User: An arginine sits where a helix gives way to a loop in ribosome-binding factor A, at a site that mixes charged residues with leucines. What does a nanobody need to bind there?

Target: MRERGHRAERVAELIREELGELLQCEVKDPRVGFATVIAVHVSADMRTARVAVSILGDESQKKQSMEGLASARNYLRHELAQRLGLRHVPAMVFELDRTEESAQRIEELLRQSRNKP

Starting nanobody: EVQLLESGGGLVQPGGSLRLSCAASGRTDSLRVMGWFRQAPGKGREFVATIILRSGTTYYGDSVKGRFTISRDNSKNTAYLQMNSLRAEDTAVYYCAAGPKVSPDYDLPEGYDYWGQGTQVTVSS

This is the structural model for those sequences.
Amino acid sequence: MRERGHRAERVAELIREELGELLQCEVKDPRVGFATVIAVHVSADMRTARVAVSILGDESQKKQSMEGLASARNYLRHELAQRLGLRHVPAMVFELDRTEESAQRIEELLRQSRNKP
Amino acid sequence: EVQLLESGGGLVQPGGSLRLSCAASGRTDSLRVMGWFRQAPGKGREFVATIILRSGTTYYGDSVKGRFTISRDNSKNTAYLQMNSLRAEDTAVYYCAAGPKVSPDYDLPEGYDYWGQGTQVTVSS
Repeated sequence: MRERGHRAERVAELIREELGELLQCEVKDPRVGFATVIAVHVSADMRTARVAVSILGDESQKKQSMEGLASARNYLRHELAQRLGLRHVPAMVFELDRTEESAQRIEELLRQSRNKP
Repeated sequence: EVQLLESGGGLVQPGGSLRLSCAASGRTDSLRVMGWFRQAPGKGREFVATIILRSGTTYYGDSVKGRFTISRDNSKNTAYLQMNSLRAEDTAVYYCAAGPKVSPDYDLPEGYDYWGQGTQVTVSS
């Protein structure tokens, strides 16, 4: 079993844990207050973390939150470095998670098909 | 700058239970993780369990998963290890460990900065 793959998964889990707490408790930018970290995926070389976030609100609010997360990226990376025992914290890339919206769309299509001949 | 004191060890029959405590003192406001390792005679320190103090998130060694439970009381700066369904192979000196950062090496001794002196647990019929 290769230790690097196991380590990248552990780092992702730790980032998800600590970043979720940071977004709830430490970031004062009102644009990020409704973001929830869904998943984190860390590259095998541990240089990049792709962070999936779910954002409560309409599309305008989601856009504002993603912009807030992007502008807070360096602050958040610095805070993670203070909390995690990592030589280098991966650079973060935030992505909007739309899984709940996709599930709702599938349910709507199924309802529509049952109602049509 | 952080001192750890274990207690609760002793002699117990197979199938029995024991609860270990680890009290932290000193500059405890900096601690983010506490955990337990154990060392049987002639062996290295084996990971038992760890807890992230703020969130309560826990990790366990495979040999104890389902039988041991780590918990903490942050107001007392204390971590606990509830050990159930004890077996002869659980006989060891149990060491409390703690640190100011959460490491991906939380199952290795190198992931922790502070150590207690150990408490003996003996499981014998």

Reply: All structures and binding outcomes here are computed predictions, not measurements. Numbering each chain sequentially, without an antibody scheme, that arginine is target R83. The nanobody's CDR3 runs past it and reaches target R7, R10 and L14, while CDR2 faces target E13, E17 and E21.

User: Should R32N with Y106W be considered a gain-of-binding candidate?

Reply: No, predicted binding is about level, so the start remains the current lead. In CDR1, N32 removes a positive charge beside target R83 but only grazes that residue. W106 keeps the packing against target R10 and adds L14. Binder R54 gains contact with target R83 but loses its salt bridge to E21, and binder S55 loses its hydrogen bond to target E17. These changes may cancel.

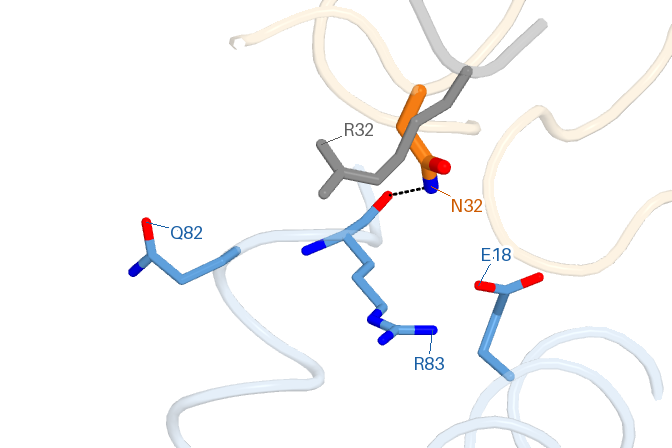
R32N near target E18, Q82 and R83, with the old side chain gray, the new one orange and target residues blue. These views use one predicted model apiece and draw its polar contacts as dashes; only those that persist from model to model count as bonds in the text.

User: Gain, loss or no change from Y106W, D107E and G111A?

Reply: A predicted gain, making this the current lead. W106 still rests against target R10, E107 preserves the salt bridge to it, and position 111 still has no steady contact. Binder Y59 stops packing against target E13. The larger ring and longer acid may suit the arginine, but the contacts show no clear cause.

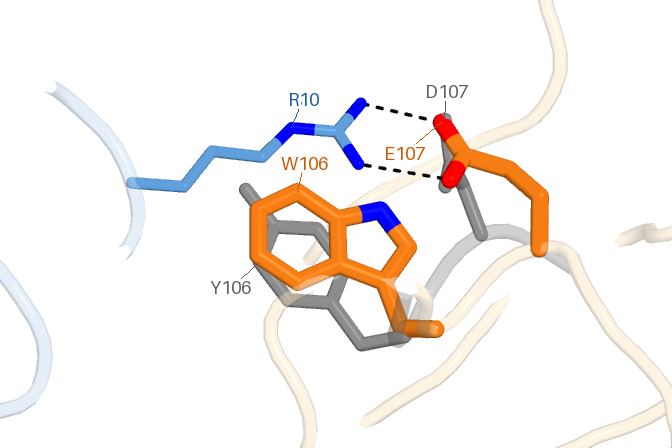
D107E and Y106W beside target R10.

User: Would R32E with W106N bind less well than the current lead?

Reply: Yes, far less well in the prediction, with no reliable pose. In the current lead, R32 forms a salt bridge with target E18 and W106 covers target R10. Reversing that charge or removing that ring could be responsible.

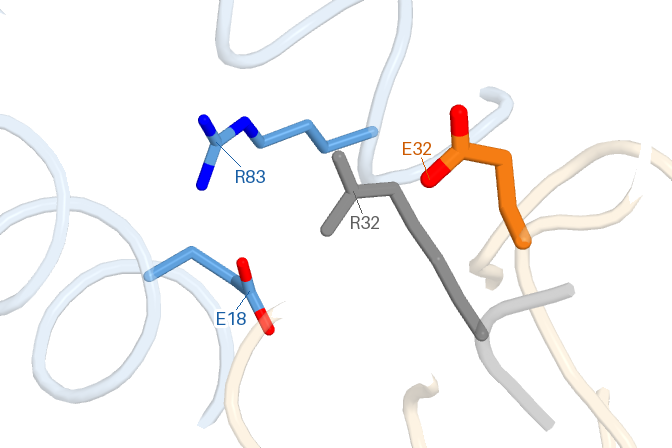
R32E with target E18 and R83.

User: After R32Y, D105L and E107Y, does binding go down?

Reply: Yes, predicted binding falls sharply, and the nanobody cannot be placed with confidence. Binder D105 and E107 pair with target R7 and R10. Neither leucine nor tyrosine can supply those salt bridges, a plausible cause, though R32Y may contribute.

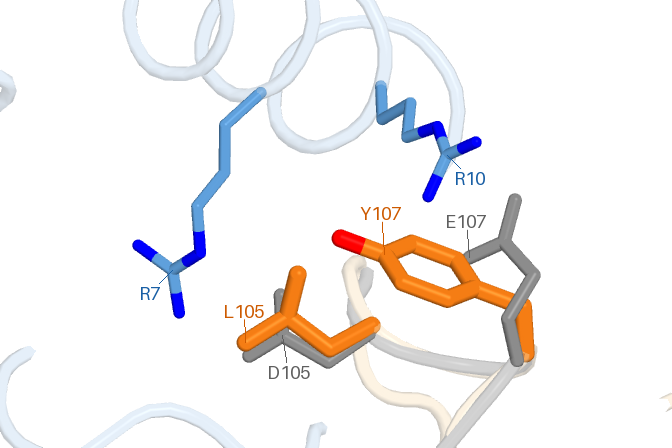
E107Y and D105L laid onto the earlier pose, near target R7 and R10.

User: Do P100K and V102I do anything to binding at all?

Reply: Yes, they strengthen predicted binding, and both carry forward. I102 keeps valine's backbone hydrogen bonds to target R83 and G85 and its contact with L14, and now also reaches E18. P100 only brushes target Q82 and R83, and K100 has no lasting contact. Isoleucine's extra carbon may fill space, but neither mutation is tested alone.

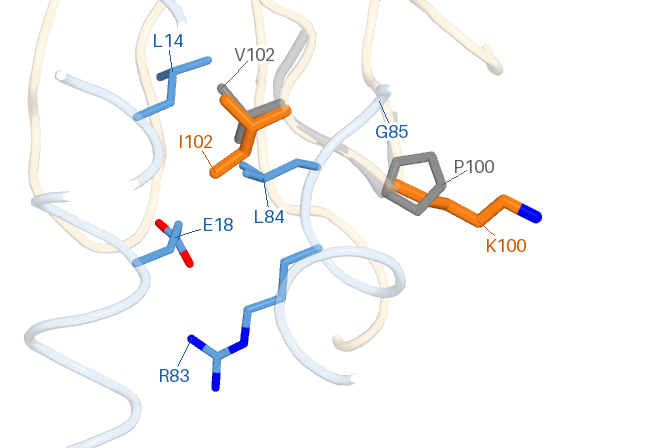
V102I and P100K with target L14, E18 and R83 to G85.

User: Do R32N, I52P and S103N reduce binding?

Reply: No, they increase predicted binding, and all three enter the current lead. N32 lies against target R83 without arginine's like charge, while positions 52 and 103 stay at the fringe of the interface. Elsewhere, binder R54 gains packing with target R83, binder Y59 with target E13, and binder S55 hydrogen-bonds to target E18. Perhaps CDR2 settles more favorably.

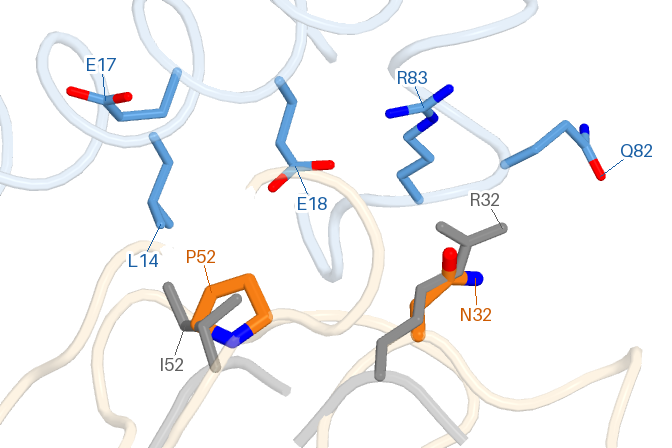
R32N and I52P near target L14, E17, E18 and R83.

User: Should S55D, I102Q and D105R count as a gain of binding?

Reply: No, this candidate has a large predicted loss and no dependable pose. D55 would put an acid beside target E17 and E18, Q102 a polar group against target L14 and L84, and R105 a positive charge at target R7. Any of these could hurt.

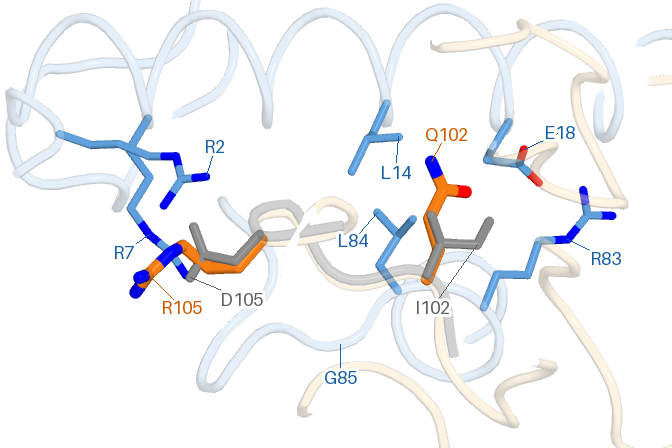
I102Q and D105R laid onto the earlier pose, near target R7, L14, E18 and L84.

User: Gain, loss or no change from S55Y, D105E and W106Y?

Reply: A large predicted loss. Y55 retains the hydrogen bond to target E18, and E105 the salt bridge to target R7. Y106 keeps target R10 but lacks tryptophan's contact with L14. Binder N32, T57 and Y59 also lose packing with target R83, E17 and L14 respectively, suggesting a looser fit.

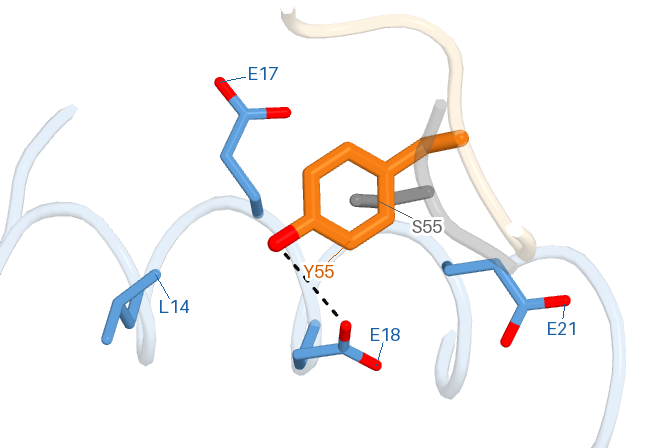
S55Y among target L14, E17, E18 and E21.

User: Would S55T, T57D and E107D bind less well than the current lead?

Reply: No, about as well by prediction, so the current lead stays. T55 trades the hydrogen bond to target E18 for broader packing. D57 replaces a hydrogen bond to target E17 with a like charge, though binder Y59 now bonds to that glutamate. Binder N32 loses its packing with target R83, and D107 maintains the bridge to target R10. The exchanges appear to balance.

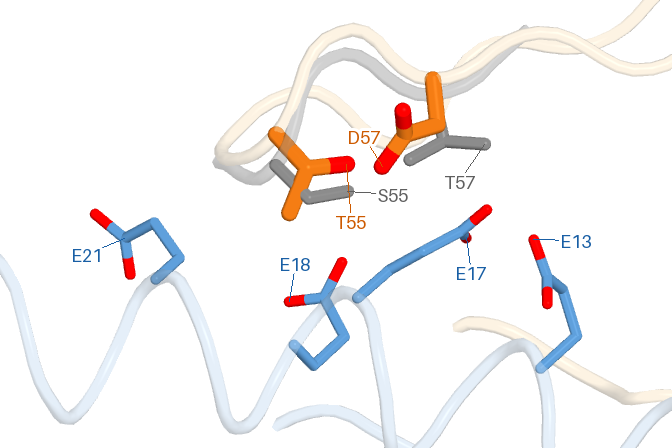
S55T and T57D facing target E13, E17, E18 and E21.

User: After R54G, P104S and D105E, does binding drop?

Reply: Yes, it is predicted to drop steeply, and no trustworthy pose emerges. Binder P104 nestles among target R7, V11, L14 and L86, a largely nonpolar spot that serine probably fills poorly. Glycine removes the side chain lying against target E21 and R83, while E105 lengthens the acid paired with target R7. Their effects cannot be separated.

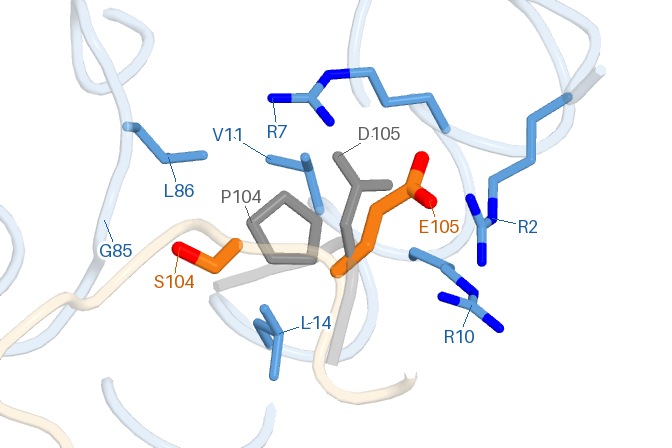
P104S and D105E laid onto the earlier pose, near target R7, V11, L14 and L86.

User: Do N32R, I102L and E107Y affect binding at all?

Reply: Yes, they greatly weaken predicted binding. L102 makes the same contacts as isoleucine, but R32 only skims target R83. Y107 gives up the salt bridge to target R10 and turns to R2. That loss may matter, even though binder D105 picks up a bridge to target R10.

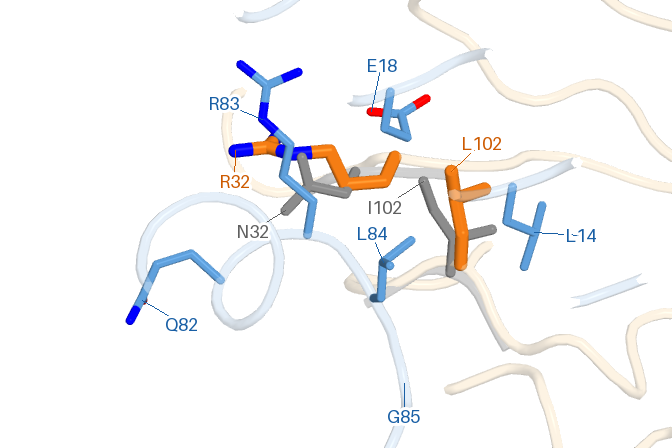
I102L and N32R with target L14, E18, R83 and L84.

User: Does R54S with N103D reduce binding?

Reply: Yes, it reduces predicted binding. S54 stays against target E21 and hydrogen-bonds to E18 and R83, but loses arginine's packing with R83. D103, like asparagine, hardly meets target L14 and G85. The lost packing or the added negative charge may outweigh the new bonds.

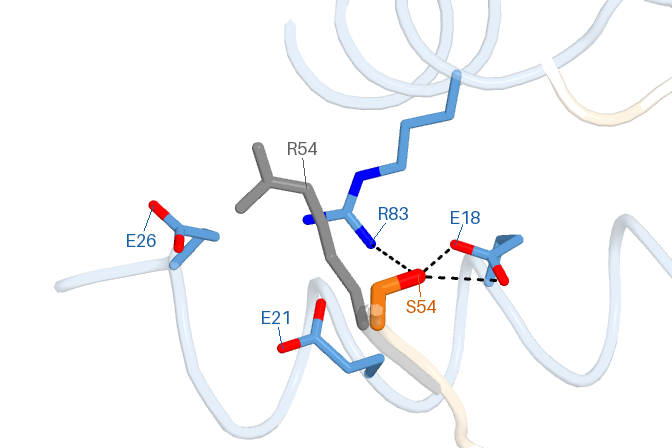
R54S with target E18, E21, E26 and R83.

User: Is the candidate with R54Y, Y59V and K101Y a gain in binding?

Reply: No, it loses heavily in the prediction. K101 hydrogen-bonds to the backbone of target A81 and lies along R83 to G85, whereas Y101 meets target R87 instead. V59 loses target E13 and L14, Y54 loses target E21, and binder P104 leaves target L86. The damage seems spread across both CDRs.

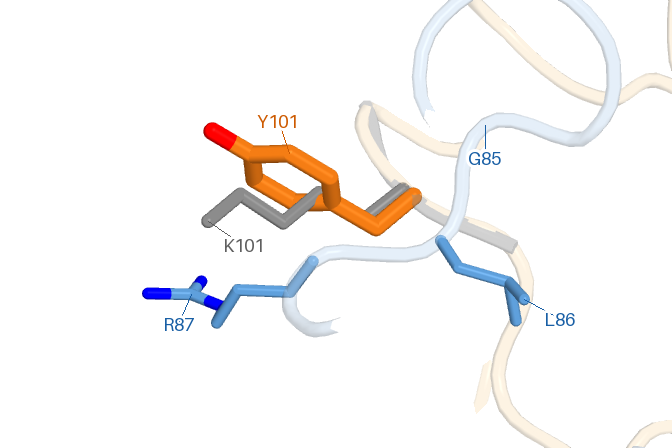
K101Y near target G85, L86 and R87, with the old binder laid onto the new pose.

User: Gain, loss or no change from N32T with S55F?

Reply: A large predicted loss. T32 has only glancing contact with target R83, and F55 lies against target E17 and E18 without serine's hydrogen bond. Binder R54 gains a salt bridge to target E18, but binder T57, Y59 and I102 each lose some packing. As with tyrosine, a ring at position 55 may displace its neighbors.

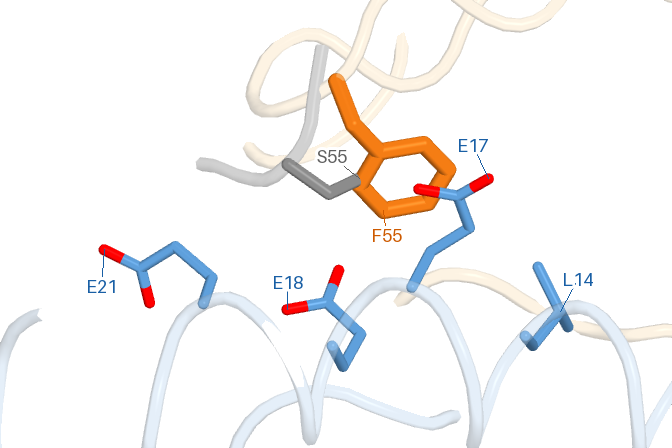
S55F beside target L14, E17, E18 and E21.

User: Would N32R, S55N and E107Y bind less well than the current lead?

Reply: Yes, predicted binding is far weaker, and the pose is uncertain. R32 would restore a like charge near target R83, N55 would alter the hydrogen-bonding partner of target E18, and Y107 cannot form a salt bridge with target R10. Each is a possible cause.

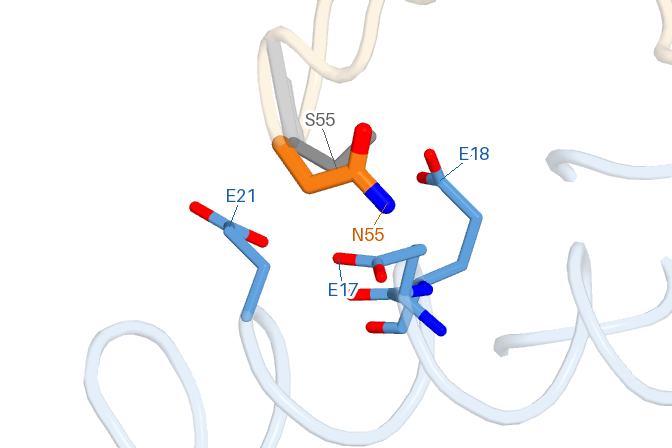
S55N laid onto the earlier pose, near target E17, E18 and E21.

User: Which design comes out best overall?

Reply: The one carrying R32N, I52P, P100K, V102I, S103N, Y106W and D107E. It is predicted to bind far better than the start, with a confidently modelled interface.

Final nanobody: EVQLLESGGGLVQPGGSLRLSCAASGRTDSLNVMGWFRQAPGKGREFVATIPLRSGTTYYGDSVKGRFTISRDNSKNTAYLQMNSLRAEDTAVYYCAAGKKINPDWELPEAYDYWGQGTQVTVSS

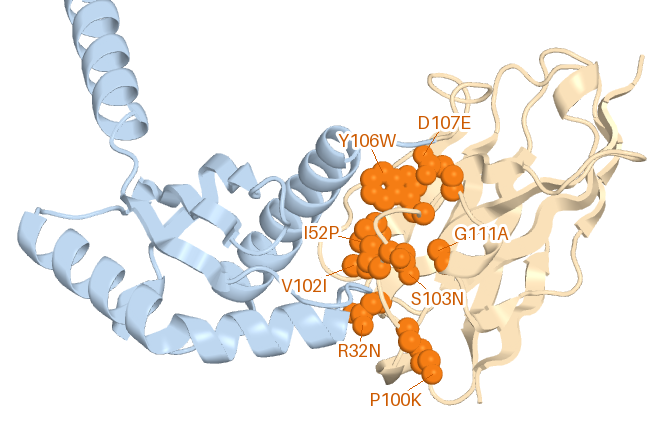
The final complex, with the target pale blue, the binder pale orange and side chains that differ from the start as orange spheres.

User: What does this target want from a binder?

Reply: Because the mutations come in groups, single-position preferences are inferences. The predictions favor a CDR3 with nonpolar I102 and P104 against the target's leucines, backbone hydrogen bonds to target R83 and G85, and binder K101 reaching target A81. Around that core, they favor acids at binder 105 and 107 for target R7 and R10, and tryptophan at 106 across target R10 and L14.

Elsewhere on the binder, they favor neutral N32 and the long side chain of R54 against target R83, a small hydroxyl residue at 55 by the target's glutamates, and Y59 over target E13 and L14. They disfavor candidates with rings at 55 or 101, polar replacements at 102 or 104, or either of those CDR3 acids removed.